Engineer: A glycine, with no side chain to cover its backbone, sits in a loop between helices of our target, phosphatidylinositol 3,4,5-trisphosphate-dependent Rac exchanger 1 protein. The binder is a nanobody, and both chains are numbered sequentially.

Target: SNAIAEKGEKLYHMMMNKKVNLIKDRRRKLSTVPKCFLGNEFVAWLLEIGEISKTEEGVNLGQALLENGIIHHVSDKHQFKNEQVMYRFRYDDG

Starting nanobody: QVQLQESGGGLVQPGGSLRLSCSASGSGIIVVRMGWYRQALGKQRELVANIGMVLLPDYIDSVKGRFTISRDNAKNMVYLQMNSLKPEDTAVYFCNAQARPEGVLGDAYDYWGQGTQVTVSS

Co-folded model of the target and the binder:
Amino acid sequence: SNAIAEKGEKLYHMMMNKKVNLIKDRRRKLSTVPKCFLGNEFVAWLLEIGEISKTEEGVNLGQALLENGIIHHVSDKHQFKNEQVMYRFRYDDG
Amino acid sequence: QVQLQESGGGLVQPGGSLRLSCSASGSGIIVVRMGWYRQALGKQRELVANIGMVLLPDYIDSVKGRFTISRDNAKNMVYLQMNSLKPEDTAVYFCNAQARPEGVLGDAYDYWGQGTQVTVSS
């Protein structure tokens, strides 16, 4: 758990870089979901920067972050998917 | 094509230390992750530790606190410092590199060294 929290924090700081452009406010119907990222874009980014070697590893990492409370699903409950599903770091709650 | 060159195995007493080294060579490739696996006699090959280019290393529980993986990205070198060695660490240790062609996004391919024997015995 300590290791996944450290990895999550490092990923968060990398994703806050404007050049990475993964975390942003997104419009859904009549509301704005602040500071969220998409599951599929997260996995693609992890592949691009070389943090994972295979798509499955990205899904597993996302799931571990969810289960350890580092990120949470904006709408649905407890699954990380390599899809256009919104997640948000707990650091950005508030 | 990626070629892996391992070194550093040997015979050591319990409580001793060894340092494994591995280089990955090849042109036109990006080495995404490097790591070490081990295979004890009669057992399946298992992950020991691996490390990507930018984040903290991953270890199996049985080696945490005793083994340290590190990487020199510029040289595509990976190292495994093994301290407080135990008889159950006896195995053939294989270097692994996961690499893909430069400019091609997608899953990387696995490449393996020939292995180096580590024997921990009194």

Where do they meet?

Analyst: Around that glycine, G50. All structures and outcomes here are model predictions, not experimental results. The nanobody's CDR1 lies against the target's G50–K54 loop, CDR2 reaches the helix bearing K7, K10, L11 and M14, and CDR3 touches L47, E48 and S53 through T55.

Engineer: The first trial is V32Y, in CDR1. Does it make a weaker or stronger partner?

Analyst: Much weaker, the prediction suggests. The binder's V32 rests on the target's G50 and S53, whereas the tyrosine variant has no reliable pose. The ring may be too large to sit so near the loop. The starting design remains the current lead.

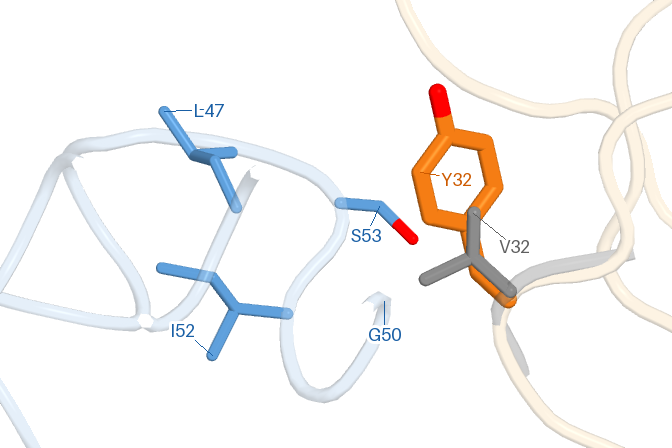
V32Y near target L47, G50, I52 and S53, with the old side chain gray, the new one orange and target residues blue. Here and below, any dashes link polar atoms that lie close in one sampled model; the text follows the consensus of the predictions, so the two can differ.

Engineer: Do L56P in CDR2 and Q98A in CDR3 preserve, improve or reduce binding?

Analyst: They greatly improve predicted binding, and both enter the current lead. L56 touches the target's E6, while proline touches K7 too and may stiffen CDR2. Alanine gives up Q98's hydrogen bond to target S53 and only grazes that residue. The bond seems dispensable, but neither mutation can take the credit alone.

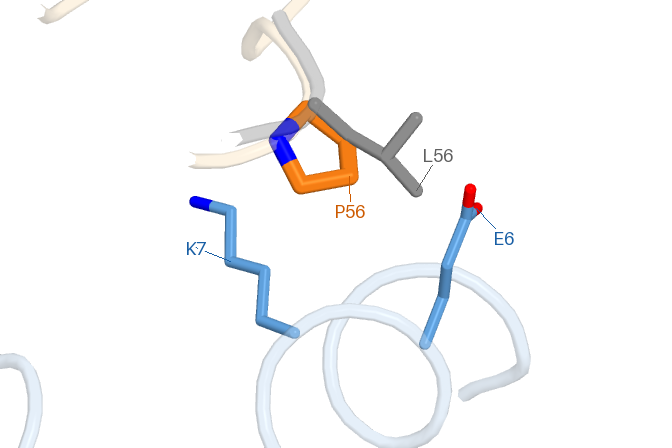
L56P beside target E6 and K7.

Engineer: Characterise the effect of V32G.

Analyst: Favourable: modelled binding improves, and glycine joins the current lead. Valine now lies against target G50, I52 and S53, while glycine merely brushes G50 and S53. Its neighbours gain, though: binder R33 reaches I52 and makes a backbone hydrogen bond to S53, and binder M53 meets I49. Removing bulk may let them settle closer.

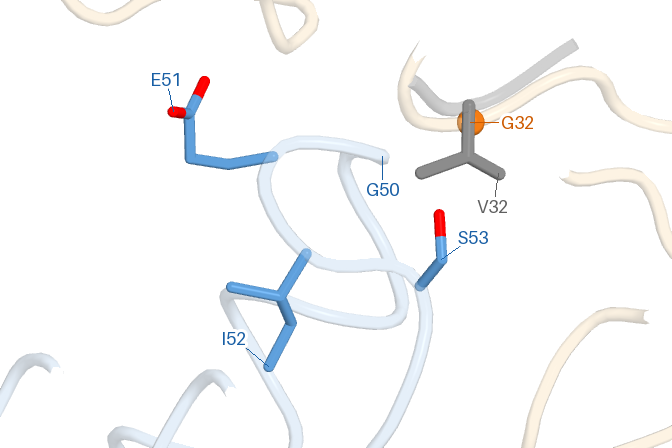
V32G with target G50, E51, I52 and S53.

Engineer: How do M53W in CDR2, plus R100N and G106R in CDR3, change affinity?

Analyst: They are predicted to lower it sharply, so none is kept. No dependable pose emerges. In the current lead, M53 lies on target I49 and G50 and hydrogen-bonds through its backbone to G50 and E51. R100 and G106 make only glancing contact around target L47. Tryptophan could disrupt that backbone pairing, but the other mutations may contribute.

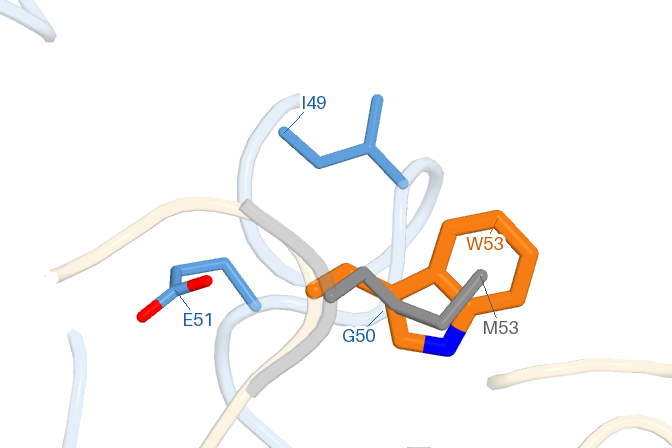
M53W laid onto the earlier design's pose, with target I49, G50 and E51.

Engineer: Is a variant with V54L, L55W and A108Y a weaker or stronger partner?

Analyst: Weaker, by prediction, and the current lead stands. In CDR2, leucine keeps V54's contacts with target M14 and E51 and adds I49. Tryptophan reaches L61 but loses L55's contact with K10 and its backbone bond to E51. In CDR3, tyrosine keeps A108's hold on S53 and adds hydrogen bonds to the L47 and G50 backbone. Meanwhile, binder R33 loses I52 and S53. The new contacts may not repay those lost, though no single mutation can be blamed.

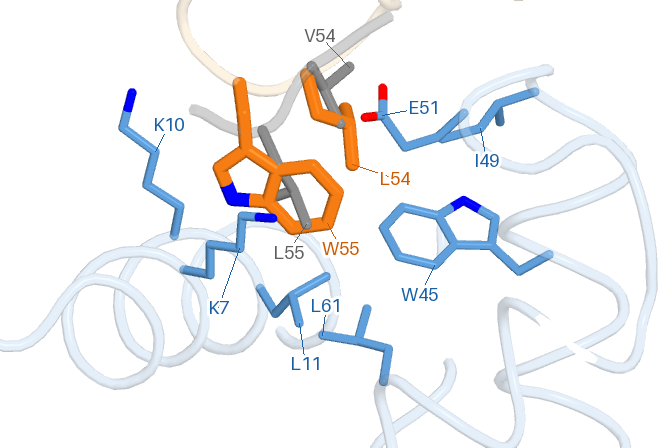
L55W and V54L among target K7, K10, L11, W45, I49, E51 and L61.

Engineer: Is binding preserved, improved or reduced after D107E in CDR3?

Analyst: Preserved, in the model, and the mutation is not adopted. Aspartate touches target K54 and hydrogen-bonds to the T55 backbone. The longer glutamate does both, touches S53 and adds a hydrogen bond to T55. Other backbone bonds come and go, including the loss of binder M53's pairing with G50, so the changes may cancel.

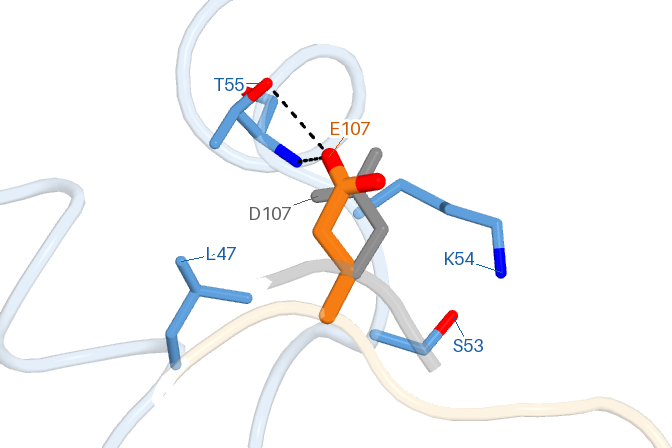
D107E near target L47, S53, K54 and T55.

Engineer: What is the effect of G32T, V104S and D107E together?

Analyst: Favourable: computed binding improves, and all three pass into the current lead. Threonine sits on target G50 and hydrogen-bonds to S53, both of which glycine only skims. Neither valine nor serine at 104 has lasting target contact. E107 again adds a bond to T55, and binder R100 gains one to the E48 backbone. Since D107E alone is neutral, threonine is a plausible contributor, but this trial does not isolate it.

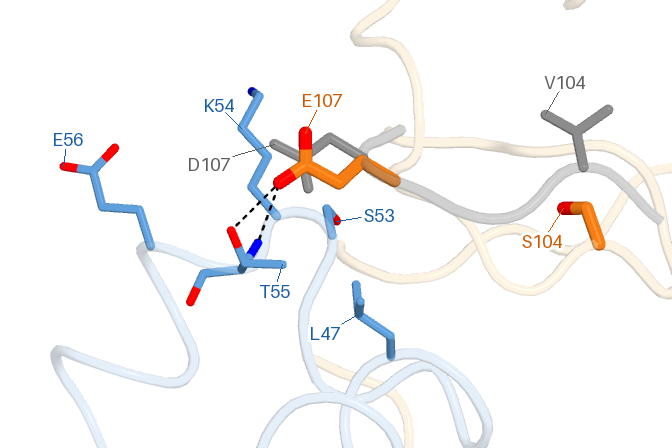
D107E and V104S, with target L47, S53, K54, T55 and E56.

Engineer: How do L55W and D58S, both in CDR2, change affinity?

Analyst: Expected affinity falls steeply, no convincing pose remains, and both are dropped. L55 nestles among target K7, K10, L11 and E51, whose long side chains offer a leucine nonpolar surface. D58 forms a salt bridge with K7, which uncharged serine cannot do. The earlier L55W variant retains a pose, so losing the bridge may matter, although the designs differ elsewhere too.

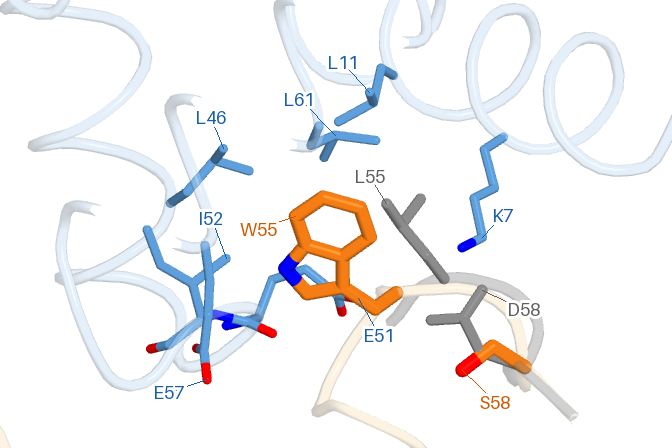
L55W and D58S laid onto the earlier design's pose, with target K7, L11, L46, E51, I52, E57 and L61.

Engineer: Does T32I give a weaker or stronger partner?

Analyst: A weaker one, as predicted, so threonine stays. Isoleucine touches target G50, I52 and S53, but has no hydroxyl to continue the hydrogen bond with S53. Binder R100 also loses its bond to the E48 backbone. This spot seems to value a compact polar group above extra hydrophobic contact.

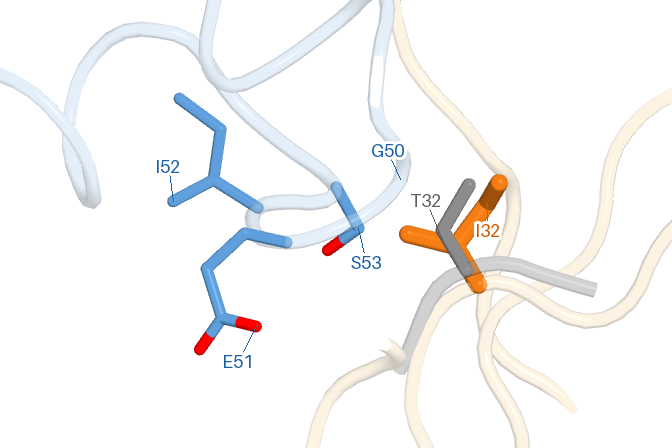
T32I against target G50, E51, I52 and S53.

Engineer: Does T32Y preserve, improve or reduce binding?

Analyst: It greatly reduces modelled binding and is discarded. Tyrosine still touches target G50, but the S53 hydrogen bond disappears. So do binder M53's backbone pairing with G50 and R100's bonds to the L47 and E48 backbone. As with V32Y, bulk is the likely trouble, perhaps wedging the neighbours away.

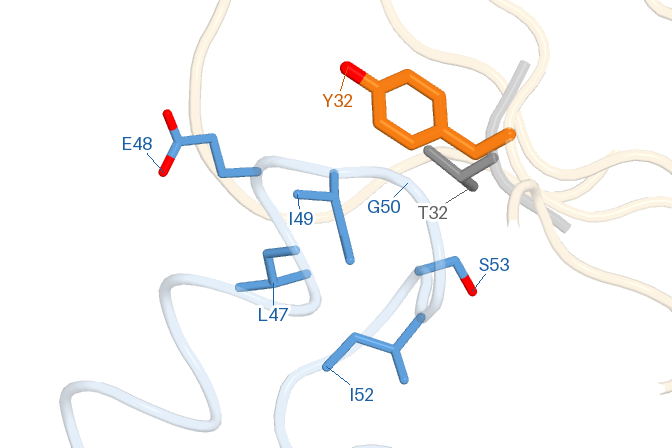
T32Y with target L47, E48, I49, G50, I52 and S53.

Engineer: Characterise T32R, D58R and A98N in combination.

Analyst: Strongly unfavourable for predicted binding, so the current lead is unchanged. The nanobody docks differently. R32 bonds to the target's E48 backbone in place of threonine's contacts with G50 and S53. R58 loses the K7 salt bridge, and N98 lacks even alanine's light touch on S53. Crowding at 32 and a positive charge facing K7 are both possible causes.

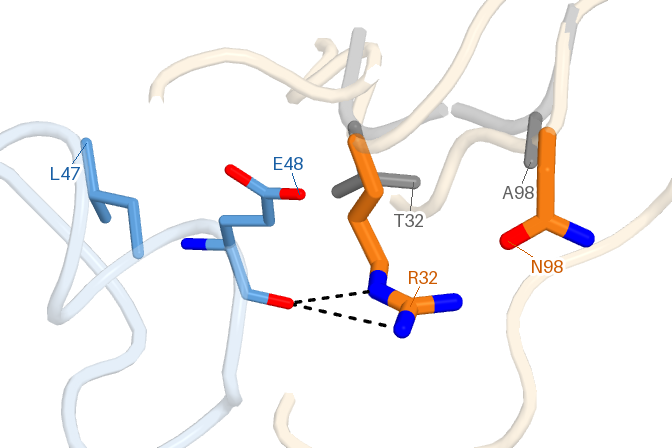
T32R and A98N near target L47 and E48, with the old binder laid onto the new pose.

Engineer: How does M53Y change affinity?

Analyst: It lowers computed affinity drastically, leaving no trustworthy pose, and methionine stays. Binder M53 lies over target G50 while its backbone bonds to G50 and E51. A flexible, unbranched side chain can probably fit there in a way that a rigid ring cannot, which would also accord with the M53W variant.

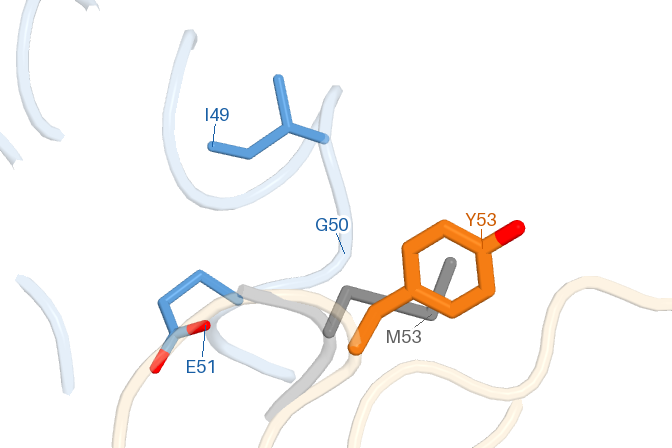
M53Y laid onto the earlier design's pose, with target I49, G50 and E51.

Engineer: With G52S in CDR2, is the nanobody a weaker or stronger partner?

Analyst: Far weaker, according to the prediction, so glycine is retained. Binder G52 scarcely meets target G50 and E51, whereas serine hydrogen-bonds to E51. However, binder R33 loses its salt bridge, hydrogen bond and packing with E51, and pairs with E57 instead. Glycine apparently leaves room for an interaction worth more than serine's new bond.

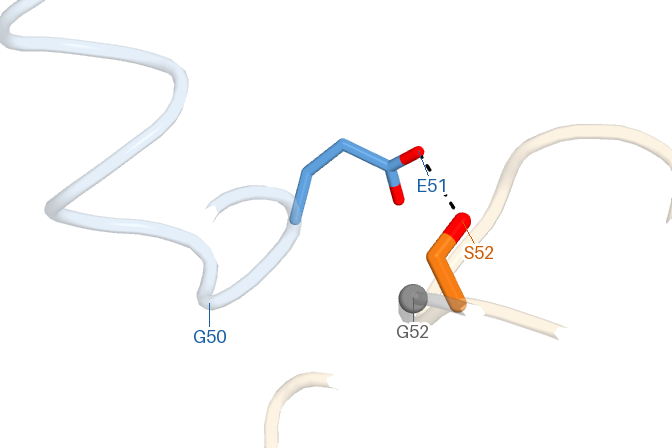
G52S beside target G50 and E51.

Engineer: Is binding preserved, improved or reduced with T32I and P56Q?

Analyst: Heavily reduced, in the model, and neither is carried forward. The pose shifts: position 32 leaves target G50 and S53 for E48, and position 56 leaves E6 and K7 for K19. T32I alone costs less and keeps the pose, so losing proline probably adds to the damage, perhaps by loosening CDR2.

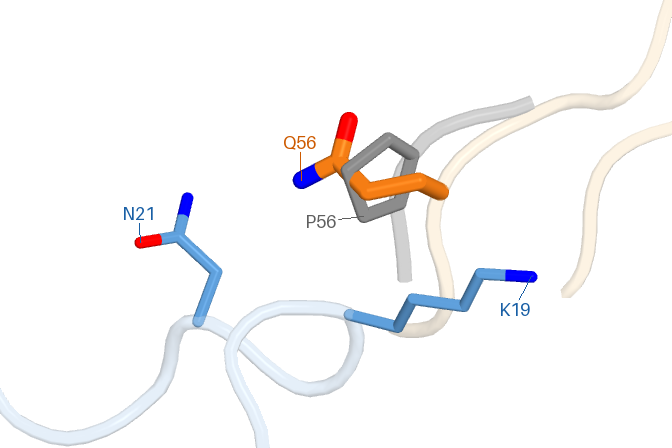
P56Q near target K19 and N21, with the old binder laid onto the new pose.

Engineer: What is the effect of L55H, R100H and E107D?

Analyst: Very unfavourable: predicted binding suffers badly, no credible pose is found, and the current lead holds. Histidine is more polar than L55, which fits against target L11 and the nearby lysines. It is also shorter than R100, which reaches the L47 and E48 backbone. Aspartate shortens the side chain facing T55, but that exchange is neutral earlier, so suspicion falls more on the histidines.

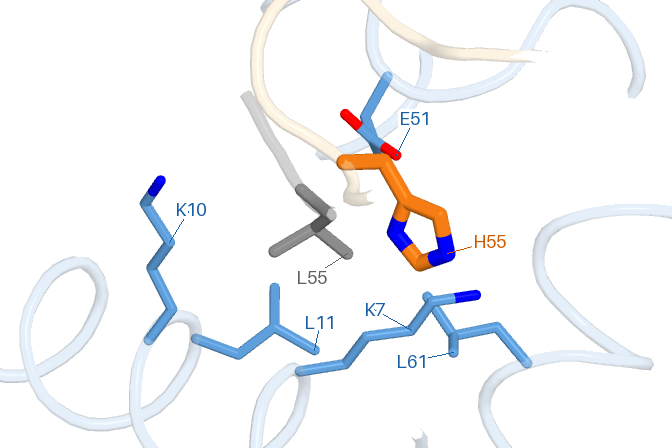
L55H laid onto the earlier design's pose, with target K7, K10, L11, E51 and L61.

Engineer: How do M53L, L55I and E107D change affinity?

Analyst: They lower expected affinity substantially, and none is adopted. In an altered pose, L53 abandons target G50 and E51 for E48. I55 leaves the patch around L11 for W45 and E48, and D107 no longer holds K54 or T55. Both CDR2 residues remain hydrophobic, so shape may matter, though their effects cannot be separated.

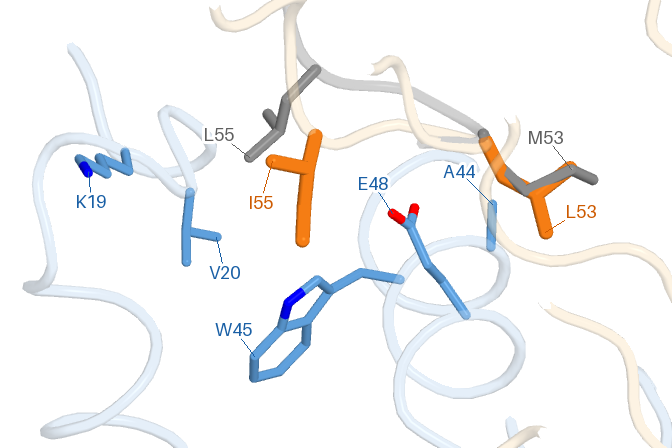
L55I and M53L with target K19, V20, A44, W45 and E48, the old binder laid onto the new pose.

Engineer: Which design is best overall?

Analyst: The one carrying V32T, L56P, Q98A, V104S and D107E. It is predicted to bind far better than the start, with a confidently modelled interface.

Final nanobody: QVQLQESGGGLVQPGGSLRLSCSASGSGIIVTRMGWYRQALGKQRELVANIGMVLPPDYIDSVKGRFTISRDNAKNMVYLQMNSLKPEDTAVYFCNAAARPEGSLGEAYDYWGQGTQVTVSS

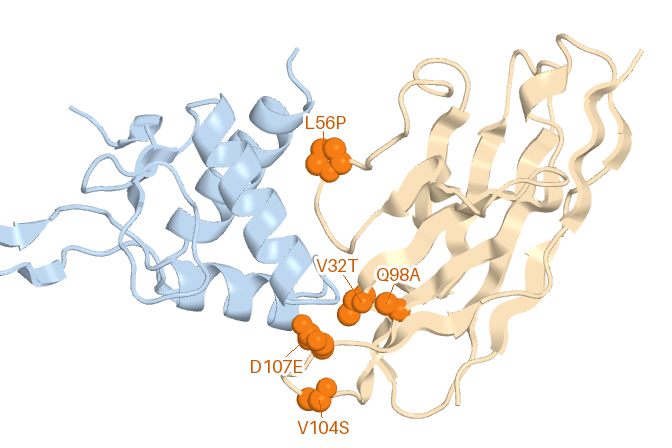
The final complex, with the target pale blue, the binder pale orange and side chains that differ from the start as orange spheres.

Engineer: What does this target want from a binder?

Analyst: The predictions favour a close fit to its G50–K54 loop. On the binder, that means a small residue at 32, such as threonine bonding to S53, arginine at 33 pairing with E51, glycine at 52 leaving room, and methionine at 53 with its backbone bonded to the loop.

Against the target's first helix, they favour hydrophobic V54 and L55, proline at 56, and acidic D58 facing K7. In CDR3, the favoured design has R100 reaching the L47 and E48 backbone, A108 pairing with S53, D110 bridging to K54, and either acidic residue at 107 beside T55.

They disfavour bulk at binder position 32, aromatic rings at 53 and even a serine at 52. Replacing L55 or D58 also looks risky, though that evidence comes only from combined mutations. Added contacts appear to be a poor trade when they displace the existing bonds to the target's loop.